Interviewer: How does an antibody grip a patch where exposed hydrophobic side chains lie among charged residues and open loop backbone? That is the problem posed by this site on a DEAD/DEAH box helicase from Bacteroidales.

The target sequence is: MYKLRDYQQKASDSAVSFFNNKAKKTNAIMVLPTGSGKSLIIADIAARLEGHTLVFQPSKEILEQNFKKLCSYGILDCSIYSASFNSKEISRITFATIGSVKAHPELFTHFKNIIVDECHLVNPKEGMYKDFFDSVKCKVLGLTATPYRLSSSRNFGSMLKFITRTKPNVFSEVIYHVQVSTLLDMGY

The starting antibody Fv is: VH: EVQLVESGGGLVQPGGSLRLSCAASGFTSKFGVMHWVRQAPGKGLEWVASIYTYVGVTSYADSVKGRFTISADTSKNTAYLQMNSLRAEDTAVYYCARTDGSRDRITLDYWGQGTLVTVSS VL: DIQMTQSPSSLSASVGDRVTITCRASQSIRNYLAWYQQKPGKAPKLLIYSASSLESGVPSRFSGSRSGTDFTLTISSLQPEDFATYYCQQRSYYNGGKPTFGQGTKVEIK

Structure prediction before any mutation:
């Protein structure tokens, strides 16, 4: 059993409201710093959402840690779709690596919600995430502590750019953020 | 065919110990949850313990915490309930049950036939 | 912990009668509720999952419904083989995924 801190509850509420807004078709991010309890926030969002939810994790190790935490919270309608785990099981909540789902987007057409952990790793121009998002009709919420990507410039080489401002972009707005100063003010 | 078979029940003195086993077969999902549910004579169903076998996460009813330990051997598809410091009120039929996590249900989908544990002087 | 209050504790009915059994959860559990049938000397059998979804092989005379925290199992036309004890069971992530059963309802045929 778990209890959310105030900022975690607000993050979860914002995410659920985002996914439930059927009129809005844009994708969004939440900026959640290291130490904010992102795994608990992801678990609460996934448990609260109607319909099938994909949760993309950036690596096997992070996926396994966060999946174990999900199970420890008592969420049981979950599975892993990842070659690294030798698993192609799909449940209402499916933790996955993008490399594993990219070849078979037809298996996920009944999904409505996508959560992307470490969403700053999503390439907005090309790549596995872009291809998969184009293949399904899901709303996408990204989570990251570092909402920036390196962007190439002919005149300046590489520059940091906020991921909602890249051209092209996948994520077009920030629906919630927590700063490190806020956590320190609360005694964290 | 999905099948759960309990064993290990019997007569034991108060303060004694027993180990129950539940052999499972016919499942294809690795994300299932194994449960023990007991039923005292003439009484209702009481959940005892659960194990999410893939990750090893366990949970217990307050009435058995510190005395009972649930475990699993995934290579044998078998769940166990180690029962220590047994009391008369632990007398019950013990059922093994399984939730199949890959089917989007959180119910106790499959049940064994039960094994009787009697704790009596 | 989430408590399930099941009523009645027993009832008598005739073949063909409509039978209604209720469970109330002590807090919201969404649709994470199941109904089981148990005959004497046998293990429980799942009838209804997700509050209202009929398990495969269960006769259509069984149905489940939800209104807030109140849940109902209905047998539209009682048959002789429906003599049994019925249990509701919740399993909500709000309670750490710990199952909680109602006290049971024994259905006796007159």
């Amino acid at each position: 059993m778990y209890k959310l801190r105030d900022y975690q509850q607000k993050a979860s509420d914002s995410a659920v409201s985002f996914f439930n807004n059927k009129a809005k078709k844009t994708n969004a991010i939440m900026v959640l710093p290291t130490g904010s309890g992102k795994s608990l926030i992801i678990a609460d969002i996934a448990a609260r959402l109607e319909g099938h939810t994909l949760v993309f994790q950036p690596s096997k190790e992070i996926l396994e840690q966060n999946f174990k935490k999900l199970c420890s919270y008592g969420i049981l309608d979950c599975s892993i779709y990842s070659a690294s785990f030798n698993s192609k099981e799909i449940s209402r909540i499916t933790f996955a690596t993008i490399g594993s789902v990219k070849a078979h987007p037809e298996l996920f057409t009944h999904f409505k919600n996508i959560i992307v952990d470490e969403c700053h790793l999503v390439n907005p121009k090309e790549g596995m995430y872009k291809d998969f998002f184009d293949s399904v009709k899901c709303k996408v919420l990204g989570l990251t502590a570092t909402p920036y990507r390196l962007s190439s410039s002919r005149n300046f080489g590489s520059m940091l750019k906020f991921i909602t401002r890249t051209k092209p972009n996948v994520f077009s707005e920030v629906i919630y953020h927590v700063q490190v100063s806020t956590l320190l003010d609360m005694g964290y | 065919e999905v099948q759960l078979v309990e064993s290990g029940g019997g007569l034991v003195q108060p303060g004694g110990s027993l180990r129950l086993s539940c052999a499972a077969s016919g499942f294809t999902s690795k994300f299932g949850v194994m449960h023990w549910v007991r039923q005292a004579p003439g009484k209702g169903l009481e959940w005892v313990a659960s194990i999410y076998t893939y990750v090893g996460v366990t949970s217990y009813a307050d009435s058995v915490k510190g005395r009972f330990t649930i475990s699993a051997d995934t290579s044998k598809n078998t769940a166990y309930l180690q029962m220590n410091s047994l009391r008369a009120e632990d007398t019950a039929v013990y059922y093994c049950a399984r939730t199949d996590g890959s089917r989007d249900r959180i119910t106790l989908d499959y049940w064994g036939q039960g094994t009787l544990v009697t704790v009596s002087s | 912990d989430i408590q399930m209050t099941q009523s009645p504790s027993s009832l008598s009915a005739s073949v063909g009668d409509r039978v209604t059994i209720t469970c109330r959860a002590s807090q919201s559990i969404r649709n994470y509720l199941a109904w089981y049938q148990q005959k004497p000397g046998k293990a429980p059998k799942l009838l209804i999952y997700s509050a209202s979804s009929l398990e495969s092989g269960v006769p259509s005379r069984f149905s489940g419904s939800r209104s807030g925290t109140d849940f109902t199992l209905t047998i539209s036309s009682l048959q002789p083989e429906d003599f049994a004890t019925y249990y509701c069971q919740q399993r909500s992530y709000y309670n750490g995924g710990k199952p909680t059963f109602g006290q049971g309802t024994k259905v006796e045929i007159k």

Designer: It has to cover the greasy parts while leaving polar groups with partners or water. Every structure and outcome here is a computed prediction, and none is confirmed by experiment. H: and L: mark the antibody's heavy and light chains, and target residues have no prefix. Numbering is sequential along each chain. Each mutant is built on, and compared with, the incumbent, the best design so far.

Interviewer: What happens with K to H at position H:30 and G to N at position H:101?

Designer: The mutant scores below the starting design. H:K30 hydrogen-bonds to the backbone of F85 and N86 and, through its own backbone, to E89, whereas histidine only grazes that loop. H:N101 adds a bond to the C78 backbone. Losing the lysine may outweigh that gain, though the two substitutions are not separated.

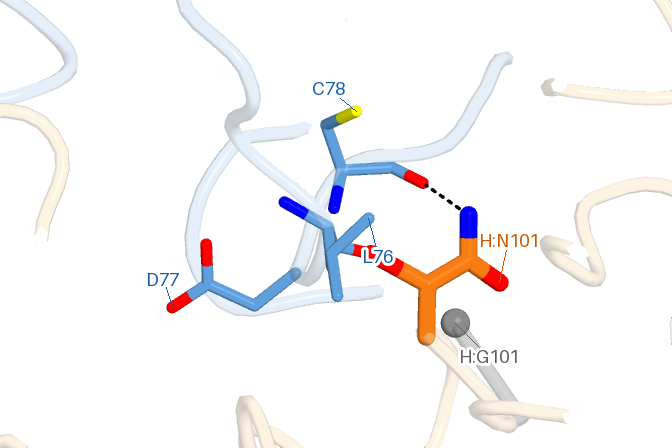
G to N at position H:101, with the old residue gray, the new one orange, and target residues L76, D77 and C78 blue. Only one of the repeated predictions is pictured each time, with dashes for its possible hydrogen bonds; the text goes by what most predictions agree on, which may be fewer bonds.

Interviewer: And D to A at position H:109 with R to Y at position L:91?

Designer: This pair is predicted to improve binding and becomes the incumbent. Position H:109 has no lasting target contact either way, and the tyrosine touches L76 less than the arginine does. Elsewhere, L:R30 gains contact with R48 and H:K30 loses its bond to F85. These contacts don't explain the gain.

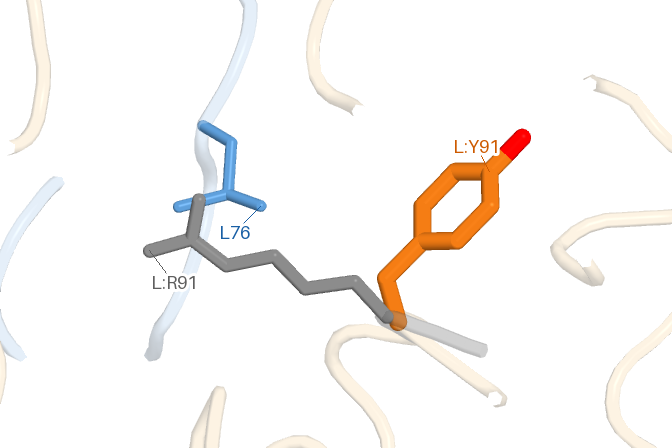
R to Y at position L:91, beside target L76.

Interviewer: What about F to V at position H:31 with G to E at position L:97?

Designer: Predicted affinity is far lower, and no reliable bound arrangement emerges. In the incumbent, H:F31 nestles among F67, S79, I80, S87 and E89, while L:G97 skims Y73 and G74. Valine probably cannot fill the ring's space, but glutamate also brings bulk and charge, so either could be responsible.

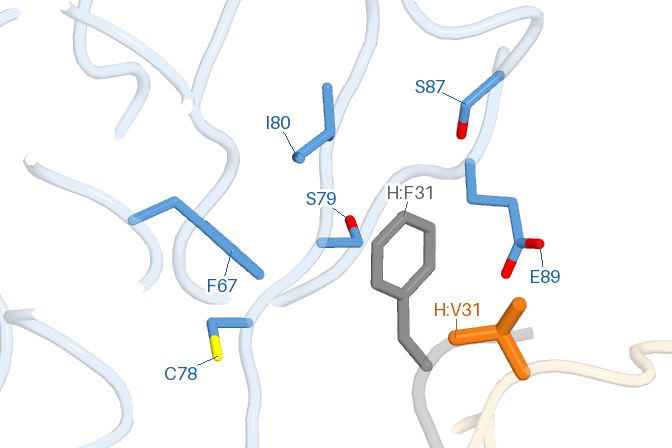
F to V at position H:31, overlaid on the incumbent's pose among target F67, S79, I80, S87 and E89.

Interviewer: Take Y to I at position H:52 with I to V at position H:106.

Designer: That mutant comes out behind in the prediction. H:I52 still lies against C71 and L76 but cannot make tyrosine's hydrogen bonds to the target backbone. The shorter H:V106 keeps L76 and loses D77. Either loss could matter.

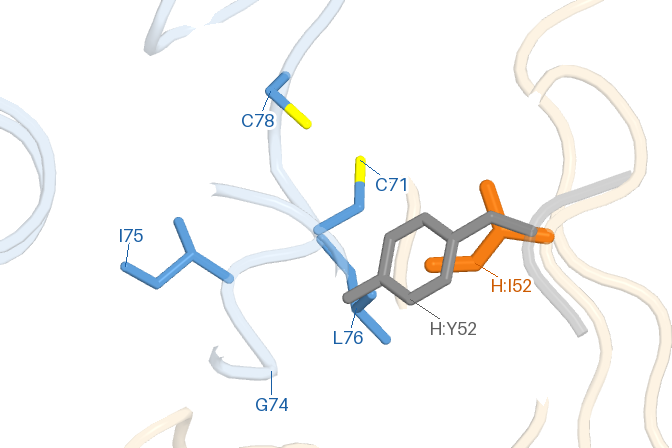
Y to I at position H:52, near target C71, I75 and L76.

Interviewer: What does I to L at position H:106 do alone?

Designer: It is predicted to strengthen binding, and is carried forward. Leucine rests on L76 and D77 just as isoleucine does, while H:D104 gains packing against target H52 and some light-chain contacts drop away. Branching farther from the backbone may let the same hydrophobic volume fit better.

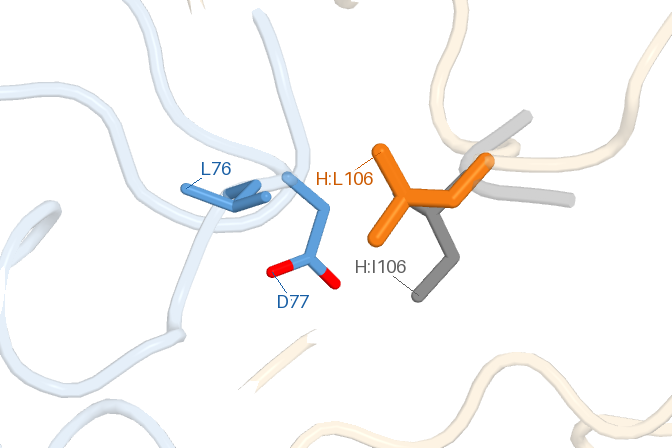
I to L at position H:106, with target L76 and D77.

Interviewer: And Y to R at position H:52?

Designer: It scores far below the incumbent. Arginine keeps C71, L76 and the bond to the C78 backbone, and adds bonds to the I75 and L76 backbone, but loses F67. I infer that these bonds fail to repay the cost of pulling a charged group out of water onto a hydrophobic patch.

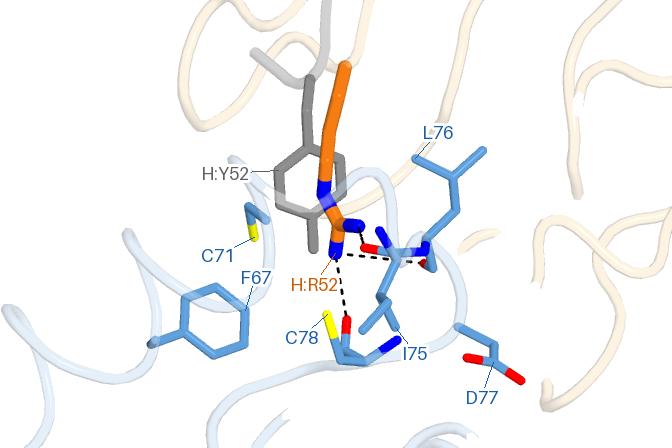
Y to R at position H:52, among target F67, C71, I75, L76 and C78.

Interviewer: How about Y to Q at position H:52 with Y to F at position H:54?

Designer: Predicted affinity is higher, so both join the incumbent. Glutamine keeps C71 and L76 while giving up F67 and the C78 bond. Phenylalanine keeps I80 and trades F67 for F85. A ring without a hydroxyl may suit those nonpolar neighbours, but the credit belongs to the pair.

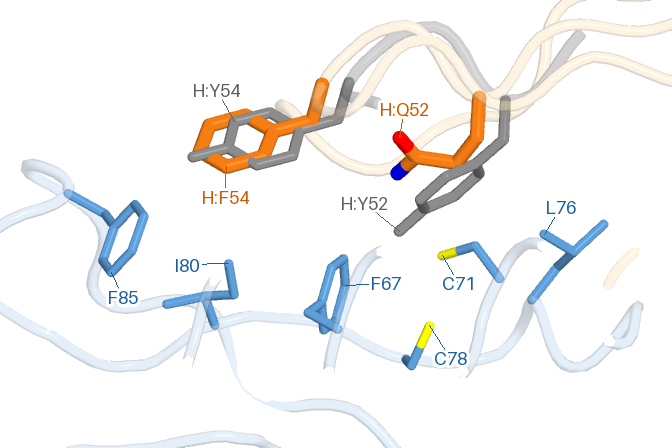
Y to Q at position H:52 and Y to F at position H:54, with target F67, C71, L76, I80 and F85.

Interviewer: What comes of G to D at position H:56?

Designer: Predicted binding is about the same, and the incumbent stays. Neither residue has a steady hold on the target, so the added charge presumably remains in water.

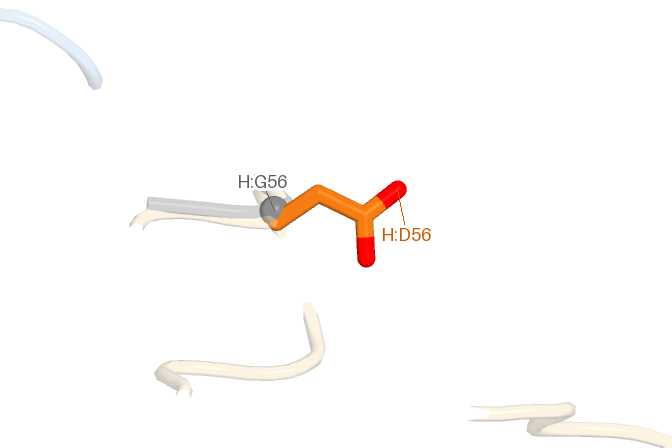
G to D at position H:56, with no target residue close enough to draw.

Interviewer: Suppose that substitution comes with N to S at position L:95.

Designer: The mutant scores level with the incumbent and is not kept. Neither position engages the target, before or after. H:R105 gains a salt bridge to E89 while H:D104 lets go of S91 and R92, shifts that may cancel.

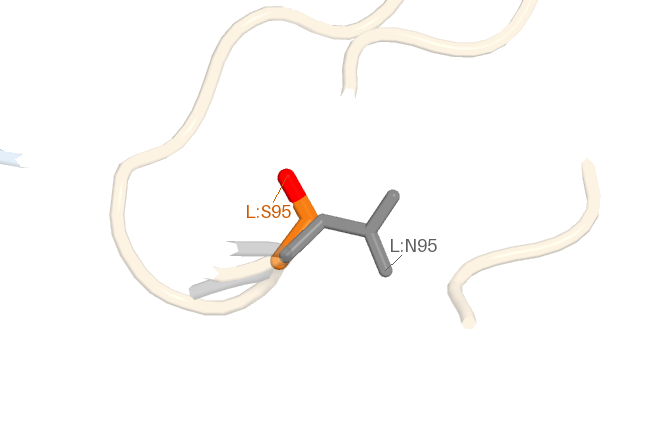
N to S at position L:95, with no target residue in drawing range.

Interviewer: What about T to S at position H:107 with L to F at position H:108?

Designer: Together they are predicted to impair binding. Neither the old nor the new residues make persistent target contacts, so the effect looks indirect. Among other shifts, H:V57 loses K68 and L:Y93 loses A47.

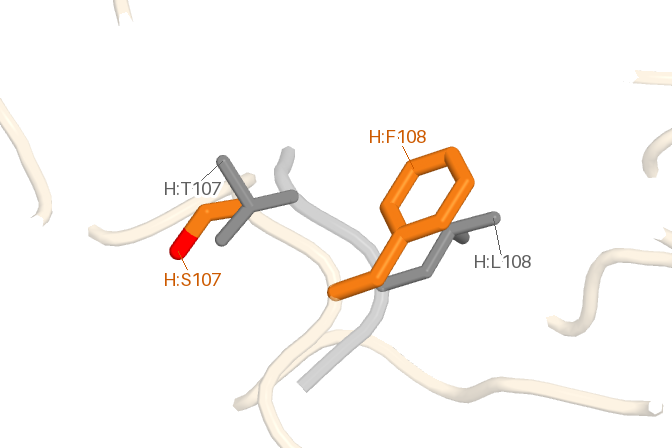
T to S at position H:107 and L to F at position H:108, with no target residue near enough to show.

Interviewer: And T to S at position H:107 by itself?

Designer: The prediction hardly moves, and threonine stays. Serine likewise has no stable target contact. That points to H:F108, alone or in combination, as the previous mutant's trouble, perhaps because its ring disturbs the base of the loop.

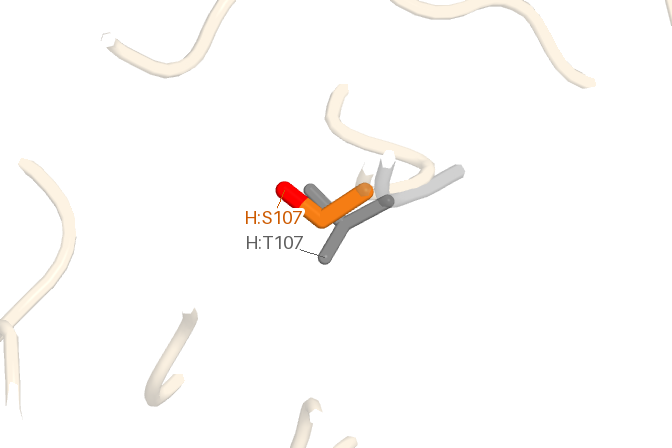
T to S at position H:107, with the target too distant to draw.

Interviewer: Consider T to V at position H:53 with N to S at position L:95.

Designer: Predicted affinity is essentially unchanged, so neither is adopted. Both positions remain without a regular target partner. H:K30 regains its bond to the F85 backbone, with no evident benefit.

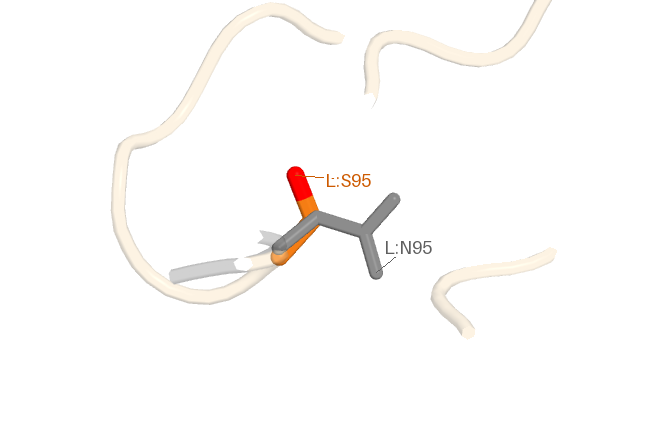
N to S at position L:95, with no target residue close enough to appear.

Interviewer: What if T to V at position H:53 accompanies G to D at position H:56?

Designer: It is roughly a tie in the prediction, and the incumbent stands. Neither position takes hold of the target, which may be why changes in polarity are tolerated there.

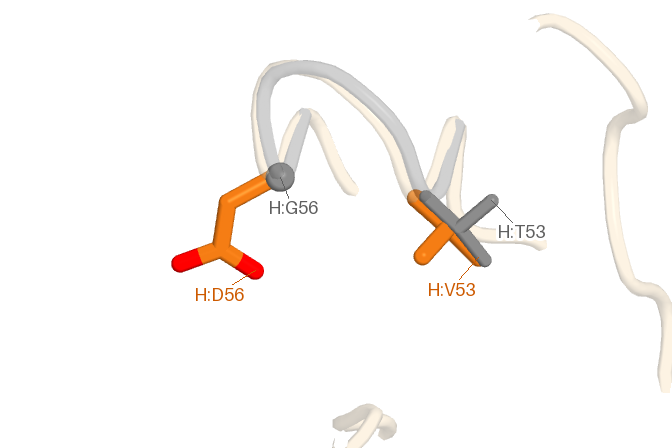
T to V at position H:53 and G to D at position H:56, with no target residue in range.

Interviewer: And T to V at position H:53 with G to A at position H:101?

Designer: This also scores about even and is left aside. H:V53 still has no steady partner. H:G101 brushes E89 and alanine brushes S91 instead, so there seems to be room for a methyl group but little reward.

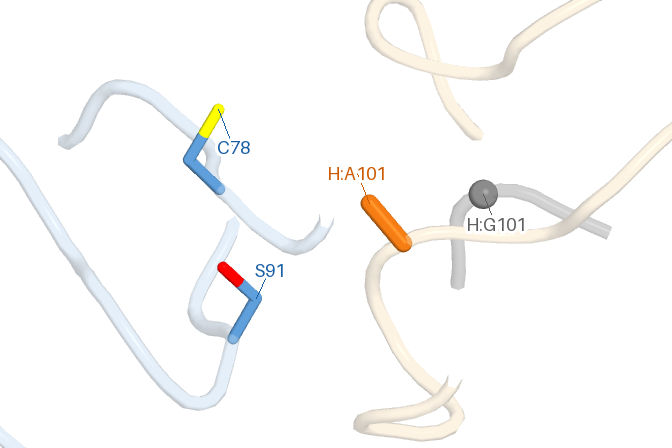
G to A at position H:101, near target C78 and S91.

Interviewer: How does V to A at position H:55 fare with L to G at position H:106?

Designer: The pair is predicted to weaken binding. Alanine keeps K68 and C71 but no longer reaches F67, and glycine gives up L76 and D77. H:D104 also loses its bond to the R92 backbone. Both substitutions remove nonpolar surface, and glycine may loosen the loop, but their shares are unknown.

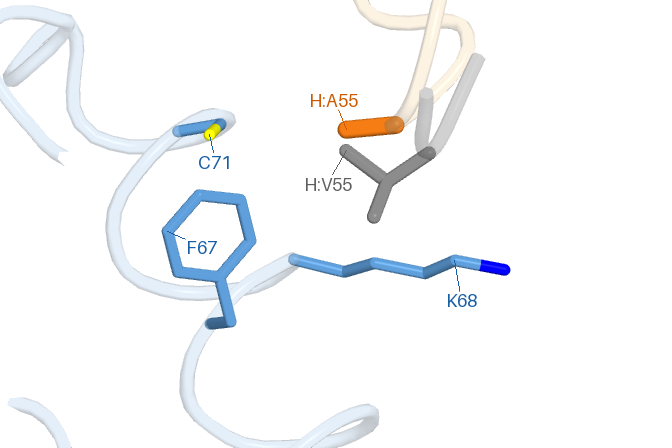
V to A at position H:55, beside target F67, K68 and C71.

Interviewer: What about F to W at position H:54?

Designer: Tryptophan comes out behind in the prediction. It retains I80 and F85 and adds E64 and F67. However, L:Y93 loses A47 and I75, and L:R30 approaches the similarly charged R92. The larger ring may shift the whole antibody, buying local contact at a cost elsewhere.

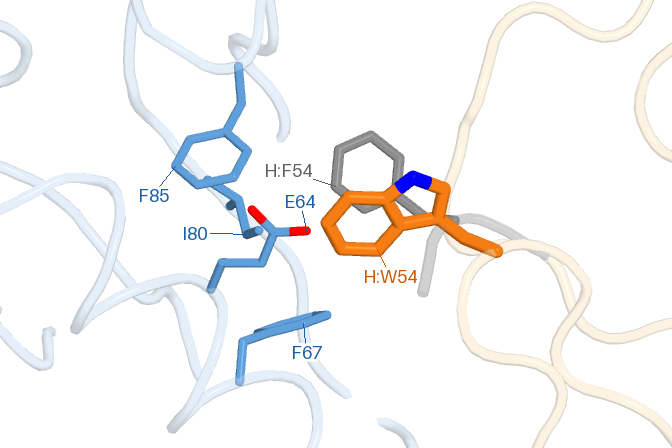
F to W at position H:54, with target E64, F67, I80 and F85.

Interviewer: And K to H at position H:30 with V to M at position H:33?

Designer: Predicted affinity is much lower. Histidine loses the hydrogen bonds to N86 and E89, while methionine lies against L76 as valine does. Both mutants carrying H:H30 fall behind, which suggests that lysine's reach matters, though crowding by methionine could contribute.

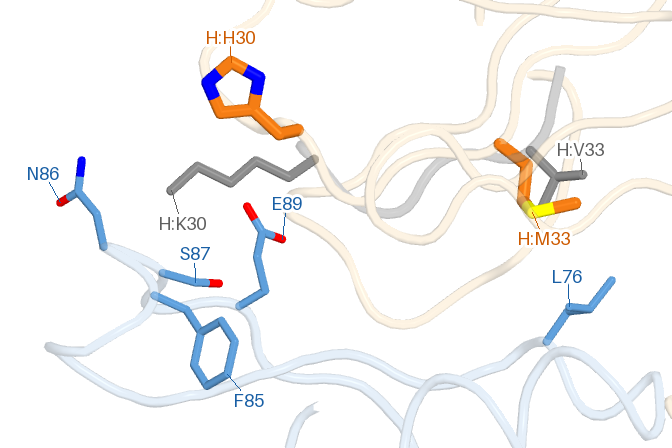
K to H at position H:30 and V to M at position H:33, with target L76, F85, N86 and E89.

Interviewer: Which design is best overall?

Designer: The one carrying Y to Q at position H:52, Y to F at position H:54, I to L at position H:106, D to A at position H:109 and R to Y at position L:91. It scores far above the start, and its interface is modelled with confidence.

Its sequence is: VH: EVQLVESGGGLVQPGGSLRLSCAASGFTSKFGVMHWVRQAPGKGLEWVASIQTFVGVTSYADSVKGRFTISADTSKNTAYLQMNSLRAEDTAVYYCARTDGSRDRLTLAYWGQGTLVTVSS VL: DIQMTQSPSSLSASVGDRVTITCRASQSIRNYLAWYQQKPGKAPKLLIYSASSLESGVPSRFSGSRSGTDFTLTISSLQPEDFATYYCQQYSYYNGGKPTFGQGTKVEIK

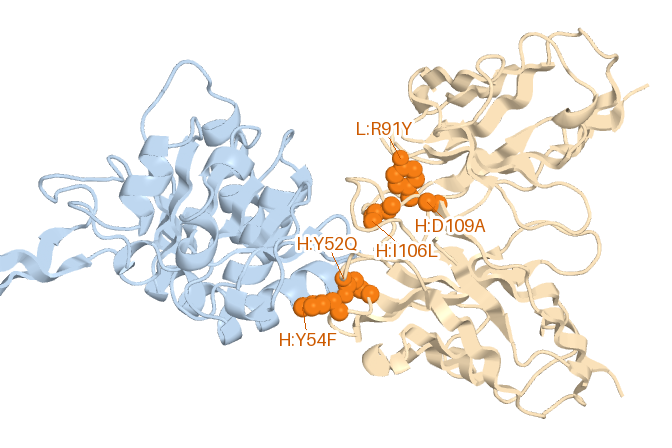
The final complex, with the target pale blue, the antibody pale orange and the side chains that differ from the start as orange spheres.

Interviewer: So what does this target want from a binder?

Designer: The predictions favor closely fitted, uncharged side chains over its hydrophobic surface, mostly from the heavy chain. That means phenylalanines at H:31 and H:54 around I80, valines at H:55 and H:57 along the helix bearing C71, and H:V33, neutral H:Q52 and H:L106 around L76. Only the leucine's gain comes from a lone substitution. At the rim, they favor keeping H:S29 and H:K30 bonded to the loop bearing N86 and E89, H:D104 bonded to target H52 and R92, and L:Y93 against A47 and I75.

They argue against arginine at H:52 and tryptophan at H:54, despite the new contacts each makes. Less certainly, because the evidence comes from pairs, they disfavor shrinking H:31, H:55 or H:106, and placing histidine at H:30, isoleucine at H:52 or phenylalanine at H:108.